# Designing an antibody against sporulation protein YabP

The surface covered on YabP, a sporulation protein from Lachnospiraceae, is a set of strands and adjoining loops that mixes charged and hydrophobic side chains. The binder is an antibody Fv.

Target sequence, possibly a single domain: MQHRFVLEKRSRGQVSGVKDVRSFDEKVILLATEEGQITIKGEGLHVNLLDLEKGEVELSGKVDSVVYGERKGSGRKNESLMKRLFQ

Starting Fv: VH: EVQLVESGGGLVQPGGSLRLSCAASGFTFDDYFMHWVRKAPGKGLEWVARIWPDDGYTRYADSVKGRFTISADTSKNTAYLQMNSLRAEDTAVYYCSRDLTSFNRPDNYWGQGTLVTVSS VL: DIQMTQSPSSLSASVGDRVTITCRASQDILGLLAWYQEKPGKAPKLLIYSATSLQSGVPSRFSGSRSGTDFTLTISSLQPEDFATYYCQQGSSIPYTFGQGTKVEIK

This is the structural model for those sequences.
């Protein structure tokens, strides 16, 4: 599935290549995608459409940031490596 | 095999404190949201709190905000619920649960629960 | 908060009966609804996730359906081990709320 993230006016987002919706609330949306985990932070965030058979998510609200984690297995696996390195 | 084992329940007077533990095994702890859910005698299930163990992001039910704190120690694969200022209505069996809300992670697991009784 | 209105509160049925339990969400929950089975002294067990998807290891006599904000759990032919309390739960919005439960009792 090809991943795309289109954000219009910092308030309407369309996301494809979505493998899982890990959690969401009005401040944070966490998505697992073909290109890694996405952390979307903002205010008044809302998931307007969720279709994981097609791998699609639509969201709205004031988007403050979109941060990608590591592509291979999301940022958690790389963070675990970082934790081991700093021990 | 996935296992969740709660501990730390007991009898406590109103205003007291307890700390519950949920020891997890059989999965990569950092990959899953951990939740506490409770069931009071004669009542239904009530979600209490959620944590993302990797970065410590927490959310709470209004009934426990300011009194309960969920935390996780990823080095021990353990989630905790610190319960302060306990009230009679907090009497319940407390369950920890994995992945209560994830859409594509259908393997939701629950511990067997630990009983908390708040009584004079 | 999203209210989950579950109906009925209890029902009596015989082995072999078709049982239907309904759950209505007070607002859109994106189909993020789960059904759980609870037996005395046991932790809840997930039966249905995402409104209609059967959890691995759950018998095919259990099914879920959705019409807008109305959700249904159906047991096509009730078995002795199905006498339990059933809960719906929405996963779309904090706080994650459960229905009040439906106790299925032997007639």
């Amino acid at each position: 599935m090809q991943h795309r993230f289109v954000l219009e006016k910092r308030s309407r987002g369309q996301v494809s290549g979505v493998k899982d919706v890990r959690s969401f609330d009005e401040k944070v949306i966490l998505l697992a995608t073909e290109e890694g985990q996405i952390t979307i932070k903002g205010e008044g965030l809302h998931v307007n459409l969720l279709d994981l058979e097609k791998g699609e998510v639509e969201l709205s609200g004031k988007v403050d940031s979109v941060v990608y984690g590591e592509r291979k297995g999301s940022g958690r696996k790389n963070e675990s490596l970082m934790k081991r390195l700093f021990q | 095999e996935v296992q969740l084992v709660e501990s730390g329940g007991g009898l406590v007077q109103p205003g007291g404190s307890l700390r519950l533990s949920c020891a997890a095994s059989g999965f990569t702890f950092d990959d899953y949201f951990m939740h506490w859910v409770r069931k009071a005698p004669g009542k239904g299930l009530e979600w209490v709190a959620r944590i993302w163990p990797d970065d410590g992001y927490t959310r709470y039910a209004d009934s426990v905000k300011g009194r309960f704190t969920i935390s996780a120690d990823t080095s021990k694969n353990t989630a905790y619920l610190q319960m302060n200022s306990l009230r009679a209505e907090d009497t319940a069996v407390y369950y920890c649960s994995r992945d209560l809300t994830s859409f594509n992670r259908p393997d939701n697991y629950w511990g067997q629960g630990t009983l908390v009784t708040v009584s004079s | 908060d999203i209210q989950m209105t579950q109906s009925p509160s209890s029902l009596s049925a015989s082995v072999g009966d078709r049982v239907t339990i309904t759950c209505r969400a007070s607002q859109d929950i994106l189909g993020l609804l789960a059904w759980y089975q609870e037996k005395p002294g046991k932790a809840p067990k997930l039966l249905i996730y995402s409104a209609t998807s059967l959890q691995s290891g759950v018998p095919s006599r259990f099914s879920g359906s959705r019409s807008g904000t109305d959700f249904t759990l159906t047991i096509s032919s009730l078995q002795p081990e199905d006498f339990a309390t059933y809960y719906c739960q929405q996963g779309s919005s904090i706080p994650y709320t459960f229905g009040q439960g439906t106790k299925v009792e032997i007639k």

Every structure and binding effect here is computed by a model, not measured. Binder residues are marked HC (heavy chain) or LC (light chain), unmarked residues belong to the target, and numbering is sequential along each chain. Each mutant is built from and compared with the incumbent, the best design so far.

## Around the target's D25 and R22

Q: What does HC Y57H + HC R105E + LC L30W + LC I94H do to the starting design?

A: It is predicted to weaken binding greatly. In the incumbent, HC Y57 (CDR-H2) hydrogen-bonds to D25 and rests against V28, LC L30 (CDR-L1) meets V47, and LC I94 (CDR-L3) grazes D25. Reversing the charge of HC R105 (CDR-H3), near R22, looks favorable, but the mutant cannot be placed reliably, so no cause can be singled out.

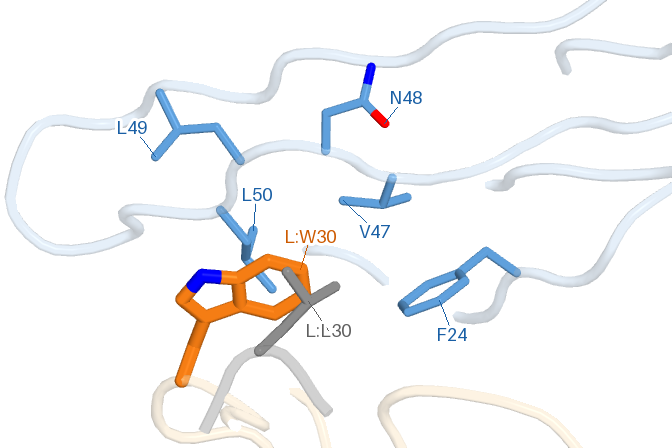
LC L30W near F24, V47 and L50, with the old side chain gray, the new one orange and target residues blue. Only one of the repeated predictions is pictured each time, with dashes for its possible hydrogen bonds; the text follows the consensus of the predictions, so the two can differ.

Q: How does HC F33E + LC I94R fare?

A: The pair is predicted to be very harmful, and its binding position is uncertain. HC F33 (CDR-H1) lies against S23 and L30. Putting a charge against that leucine may cost more than an arginine near D25 could return.

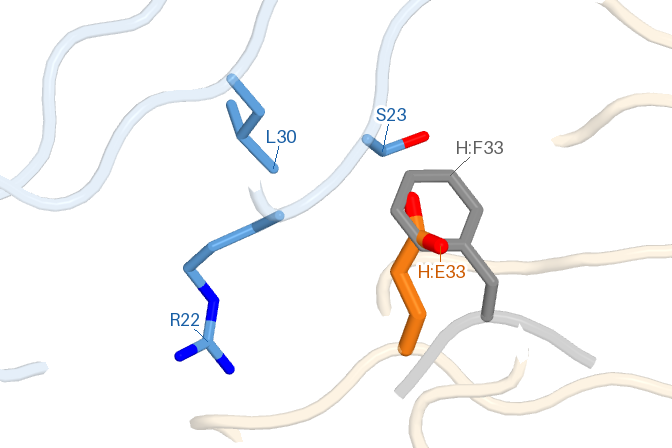
HC F33E beside R22, S23 and L30.

Q: What about HC D31W + HC D54W + HC Y57W + HC R105W?

A: Binding is predicted to weaken sharply. The tryptophans remove like-charge pairings (HC D54 with E79, HC R105 with R22), but also replace HC Y57 and HC D31 (CDR-H1), whose backbone bonds to R22. Their bulk may be hard to fit, though no trustworthy model shows this.

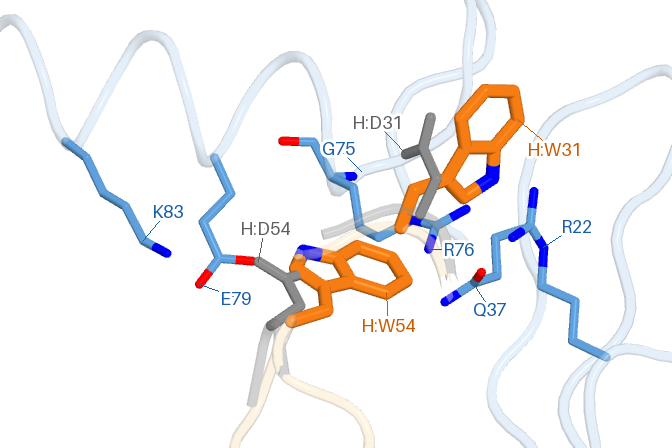
HC D31W + HC D54W, laid onto the earlier design's pose, near R22, Q37 and E79.

## The strand from D20 to S23 and its surroundings

Q: What follows from HC Y32E + HC F103Y?

A: This is predicted to strengthen binding, and it becomes the incumbent. HC F103 (CDR-H3) only skims the target, whereas the tyrosine settles against L50 and L52, bonds through its backbone to D20 and pairs backbones with V21. HC E32 (CDR-H1) forms a salt bridge with R71 where the tyrosine had no lasting partner. HC S102 also shifts its hydrogen bond from D20 to the R22 backbone. Either mutation could supply the gain.

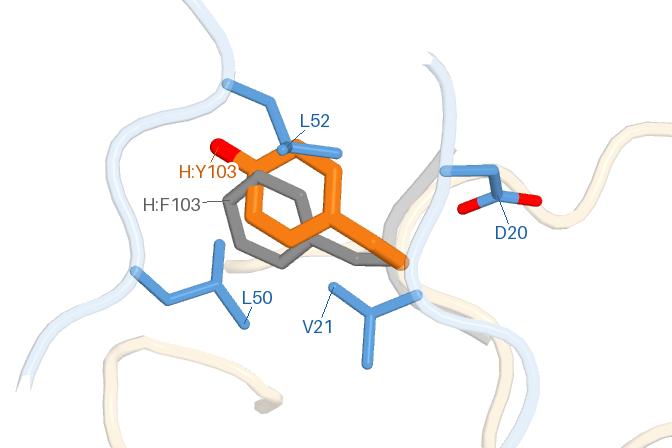
HC F103Y with D20, V21, L50 and L52.

Q: What is the effect of HC F33R + HC R50V?

A: A large loss of binding is predicted. HC R33 reaches D20 but abandons the ring's contacts with R22, S23 and L30. Valine cannot reproduce the bonds from HC R50 (CDR-H2) to S23 and D25. The binder shifts, separating HC W52 from L30 and HC D55 from K41, so the new salt bridge seems a poor exchange.

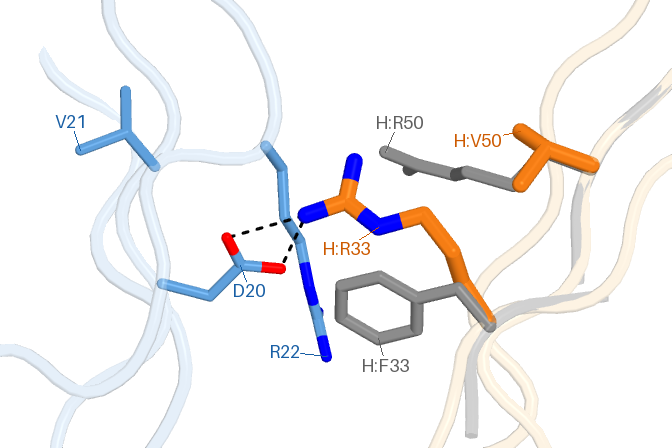
HC F33R + HC R50V near D20, V21 and R22, with the old binder laid onto the new pose.

Q: How does HC D30G + HC R50K + LC L30V + LC L32D compare?

A: The combination is predicted to be helpful and is carried forward. Lysine keeps the bonds to S23 and D25, while HC D30 (CDR-H1) had little contact to lose. The CDR-L1 residues touch less: LC V30 retains only L50, and LC D32 only F24. However, HC Y103 now reaches F24, LC Y96 bonds to its backbone, and LC I94 closes on D25. Trimming CDR-L1 may let these neighbors seat better.

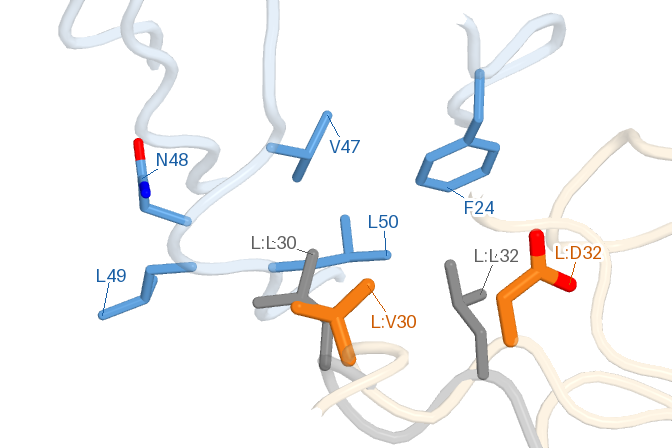
LC L30V + LC L32D near F24, V47 and L50.

## The acidic loop and the nearby strands

Q: What happens with HC Y57K + HC S102P?

A: Predicted binding drops steeply, with no dependable placement. Lysine could complement D25 but lacks the flat ring that covers V28. Proline in CDR-H3 cannot donate the hydrogen bond that HC S102 gives the R22 backbone.

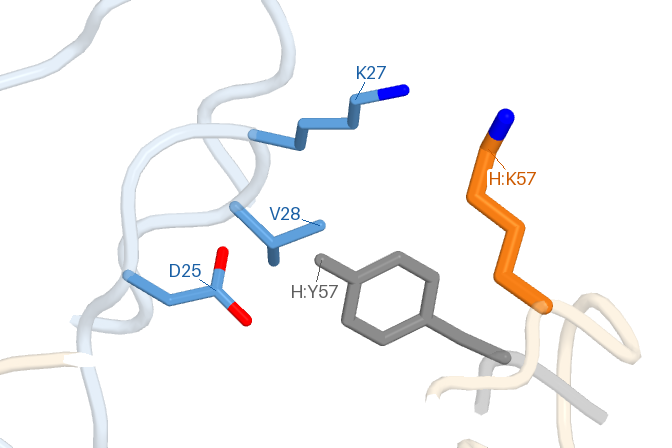
HC Y57K near D25, K27 and V28.

Q: And with HC Y57E + LC Y96K?

A: These are predicted to be strongly harmful. HC E57 loses D25, which it would tend to repel, and only brushes V28 and K41. LC K96 (CDR-L3) drops the bond to the F24 backbone. The binder moves, breaking the HC R59 bridge to E26 and the HC Y103 pairing with V21.

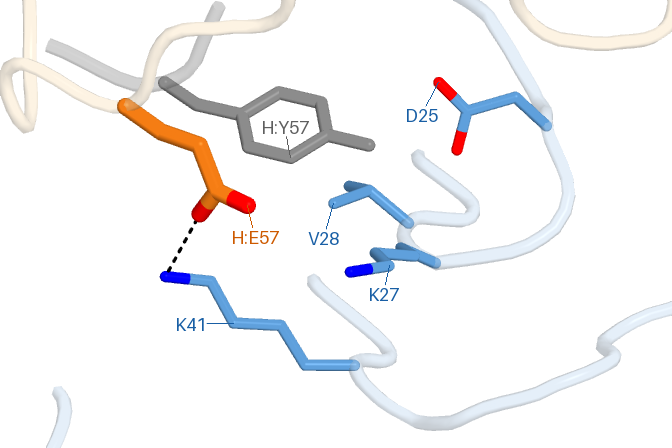
HC Y57E with D25, K27, V28 and K41.

Q: Where does HC F33Y + HC Y57R leave the design?

A: It is predicted to bind far more weakly. HC Y33 adds only a hydroxyl near S23 and L30, while HC R57 trades the ring on D25 and V28 for a flexible cation. The modelled complex is too uncertain to apportion the loss.

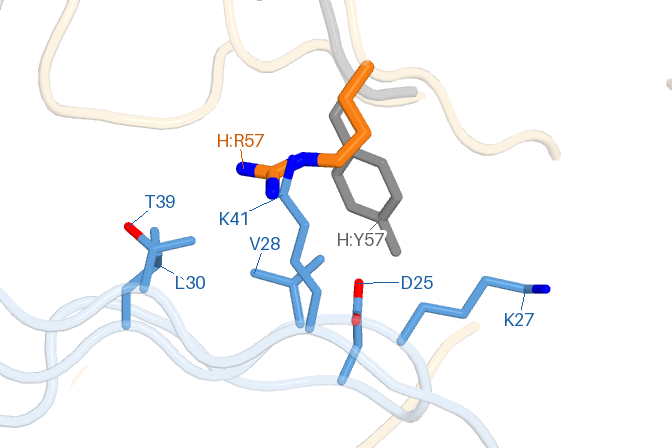
HC Y57R near D25, V28 and K41.

Q: What comes of HC F33L + HC T101I + LC I94T + LC Y96F?

A: The set is predicted to weaken binding substantially. HC L33 keeps S23 but loses L30, and HC I101 (CDR-H3) gives up threonine's light contact with the strand. LC F96, lacking a hydroxyl, loses the F24 backbone bond and leans on D25. LC T94 gains hydrogen bonds to E26, but the binder shifts and CDR-H3 loses its backbone bonds to D20 and V21, which probably matter more.

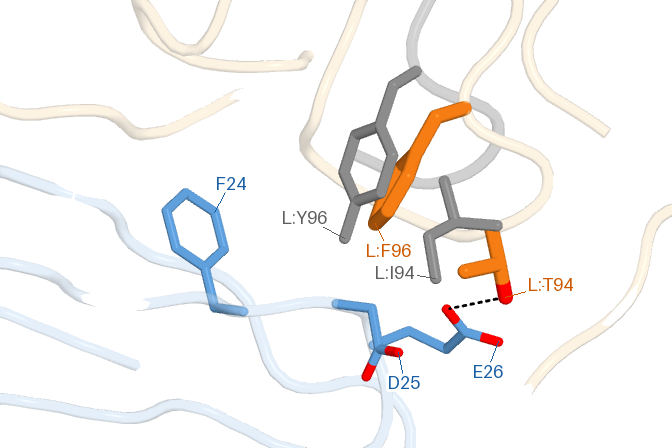
LC I94T + LC Y96F with F24, D25 and E26.

Q: How is binding affected by HC K50D + HC W52A + LC D32N + LC S93T?

A: The predicted harm is severe. HC D50 loses S23 and D25, and alanine cannot span the gap that HC W52 (CDR-H2) fills against L30 and T39. LC N32 leaves F24, while LC T93 (CDR-L3) stays peripheral. The binder slides, also losing salt bridges to K41 and E26.

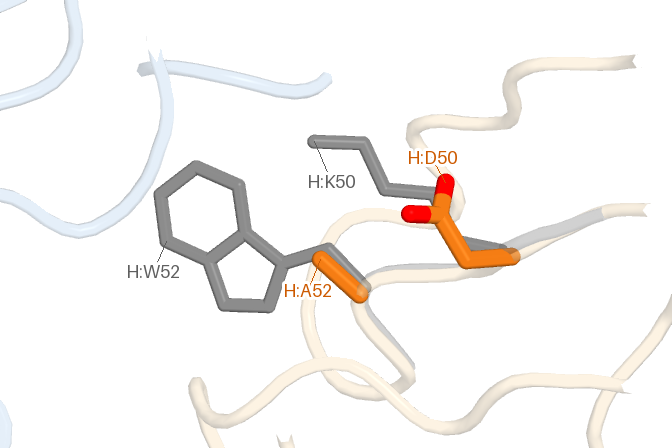
HC W52A + HC K50D, with the old binder laid onto the new pose and no target residue close enough to draw.

Q: What does HC E32R + HC Y57V do?

A: Binding is predicted to suffer badly, and the placement is unreliable. HC E32 by now only grazes R22, where arginine could be repelled. HC V57 is hydrophobic, but has neither tyrosine's reach toward V28 nor its hydroxyl for D25.

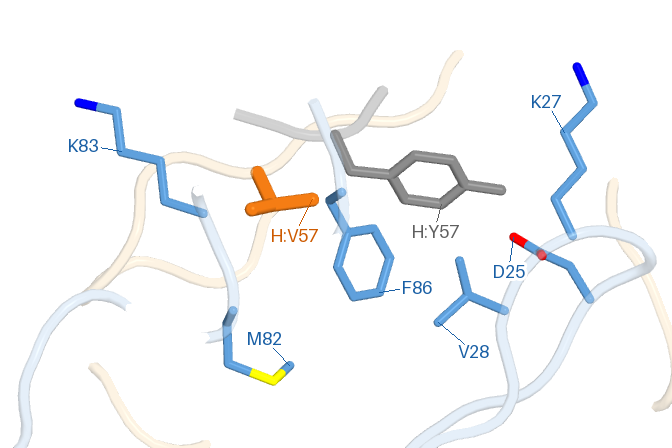
HC Y57V near D25, K27 and V28.

## The patch formed by F24, L50 and L52

Q: How does HC Y103N + HC P106A perform?

A: It is predicted to be very harmful. HC N103 keeps the V21 pairing and F24 contact and adds a backbone bond to D20, yet loses L50 and L52. This suggests that covering the leucines matters. HC P106 (CDR-H3) only skimmed D20, though its rigidity may have supported the loop.

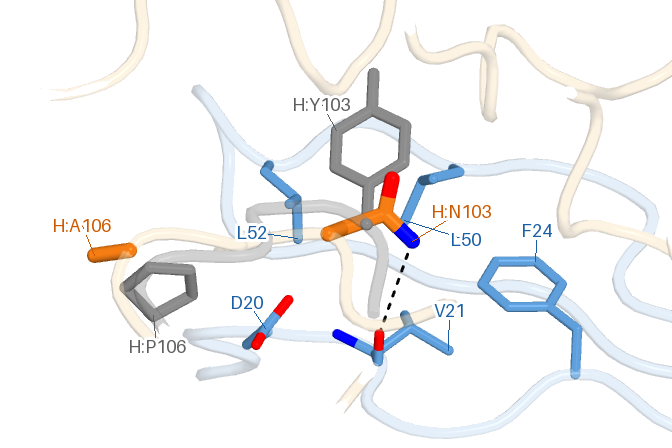
HC Y103N + HC P106A with D20, V21, F24, L50 and L52.

Q: What results from HC Y57D + HC Y103L?

A: The model predicts much weaker binding and cannot settle on a position. Leucine stays hydrophobic but may cover less of F24, L50 and L52. Aspartate puts a negative charge beside D25, which could explain the loss by itself.

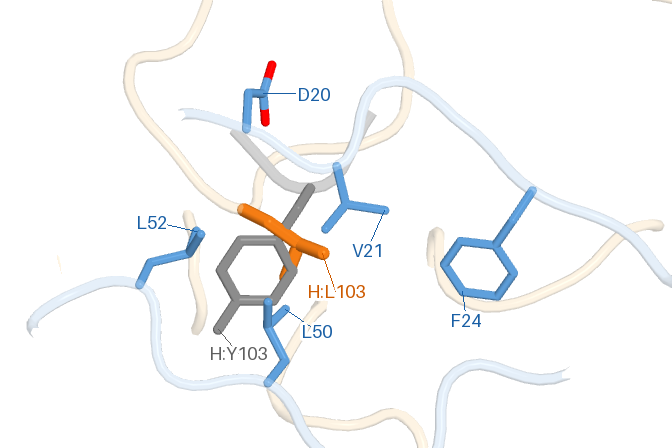
HC Y103L near V21, F24, L50 and L52.

Q: What about HC G30D + HC Y57D + HC Y103P + LC D32L?

A: These are predicted to weaken binding heavily. HC D57 loses its partners, and HC P103, with neither an aromatic ring nor a backbone NH, loses the hydrophobic patch and the V21 pairing. The restored HC D30 contributes little contact, while LC L32 regains L50. In the shifted complex HC E32 bridges to R22 and K72, evidently without compensating.

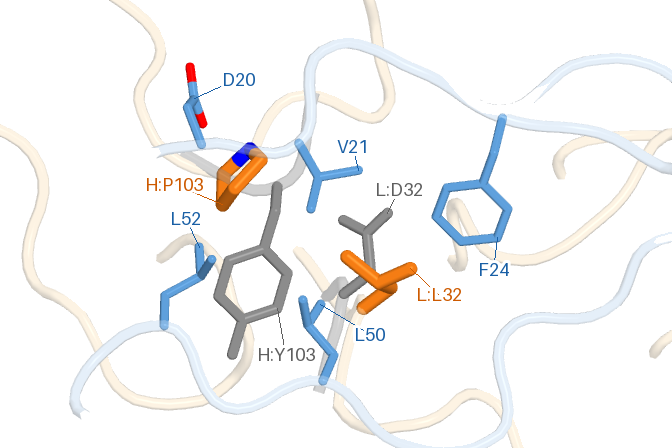
HC Y103P + LC D32L with V21, F24, L50 and L52.

Q: What effect does LC S92Y + LC I94V have?

A: The pair is predicted to strengthen binding and becomes the incumbent. LC Y92 (CDR-L3) keeps serine's contact with F24 and reaches on to hydrogen-bond with the V47 backbone. LC V94 eases away from D25, and HC K50 loses its S23 bond. The tyrosine is the likelier source of the gain, but is not tested alone.

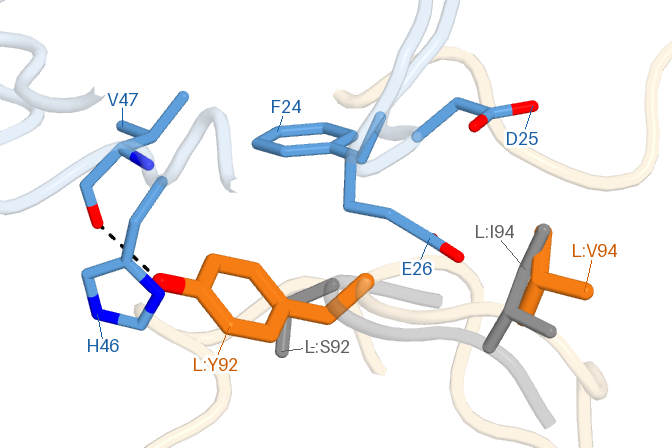
LC S92Y + LC I94V with F24, D25, E26 and V47.

## The heavy-chain loops and the rim

Q: How does HC Y57V + HC R59Y + HC T101I + LC G91V compare?

A: It is predicted to be highly harmful, leaving no credible binding position. The mutations remove the ring on D25, K27 and V28, the charge with which HC R59 (CDR-H2) bridges D25 and E26, and the HC T101 hydroxyl, which now bonds to the R22 backbone. LC V91 (CDR-L3) may also crowd F24.

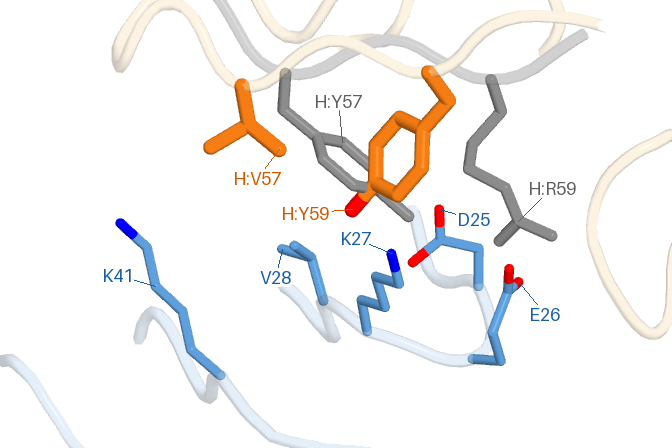
HC R59Y + HC Y57V near D25, E26, K27 and V28.

Q: What does HC D31Q + HC P106D do?

A: It is predicted to be harmless but no real gain, so the incumbent stays. HC D31 only brushes R22, and glutamine finds no lasting partner. Neither residue at HC position 106 engages the target, which fits the indifference.

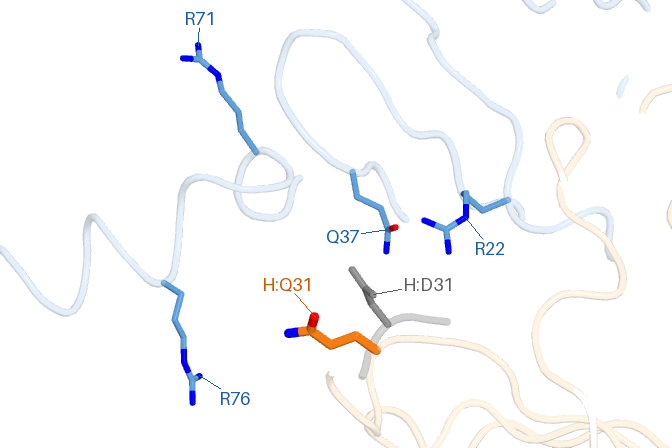
HC D31Q near R22, Q37, R71 and R76.

## What this surface asks of a binder

The best design carries HC D30G + HC Y32E + HC R50K + HC F103Y + LC L30V + LC L32D + LC S92Y + LC I94V. It is predicted to bind far better than the start, with a confidently modelled interface.

Final Fv: VH: EVQLVESGGGLVQPGGSLRLSCAASGFTFGDEFMHWVRKAPGKGLEWVAKIWPDDGYTRYADSVKGRFTISADTSKNTAYLQMNSLRAEDTAVYYCSRDLTSYNRPDNYWGQGTLVTVSS VL: DIQMTQSPSSLSASVGDRVTITCRASQDIVGDLAWYQEKPGKAPKLLIYSATSLQSGVPSRFSGSRSGTDFTLTISSLQPEDFATYYCQQGYSVPYTFGQGTKVEIK

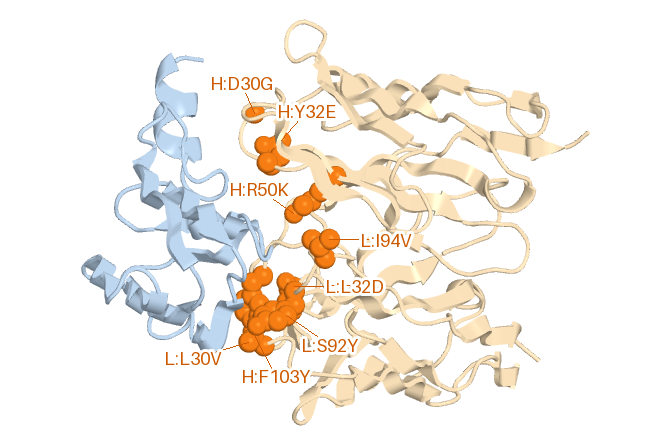
The final complex, with the target pale blue, the binder pale orange and side chains that differ from the start as orange spheres.

Since every mutant combines mutations, individual preferences are inferred. The predictions favor tyrosines around the F24, L50 and L52 patch: HC Y103 covers it, while LC Y92 and LC Y96 bond to the backbones of V47 and F24. Along D20 to R22, they favor backbone hydrogen bonds from HC Y103 and HC N104, supported by small hydroxyl side chains at HC T101 and HC S102.

At D25 and E26, the predictions favor positive charges from HC K50 and HC R59, with HC Y57 both bonding to D25 and covering V28. L30 suits the aromatic HC F33 and HC W52, and K41 pairs with HC D55.

They disfavor replacing HC Y57 or HC F33, shrinking HC Y103, removing the positive charge at HC position 50, and gaining peripheral polar contacts at the expense of the central strand pairing.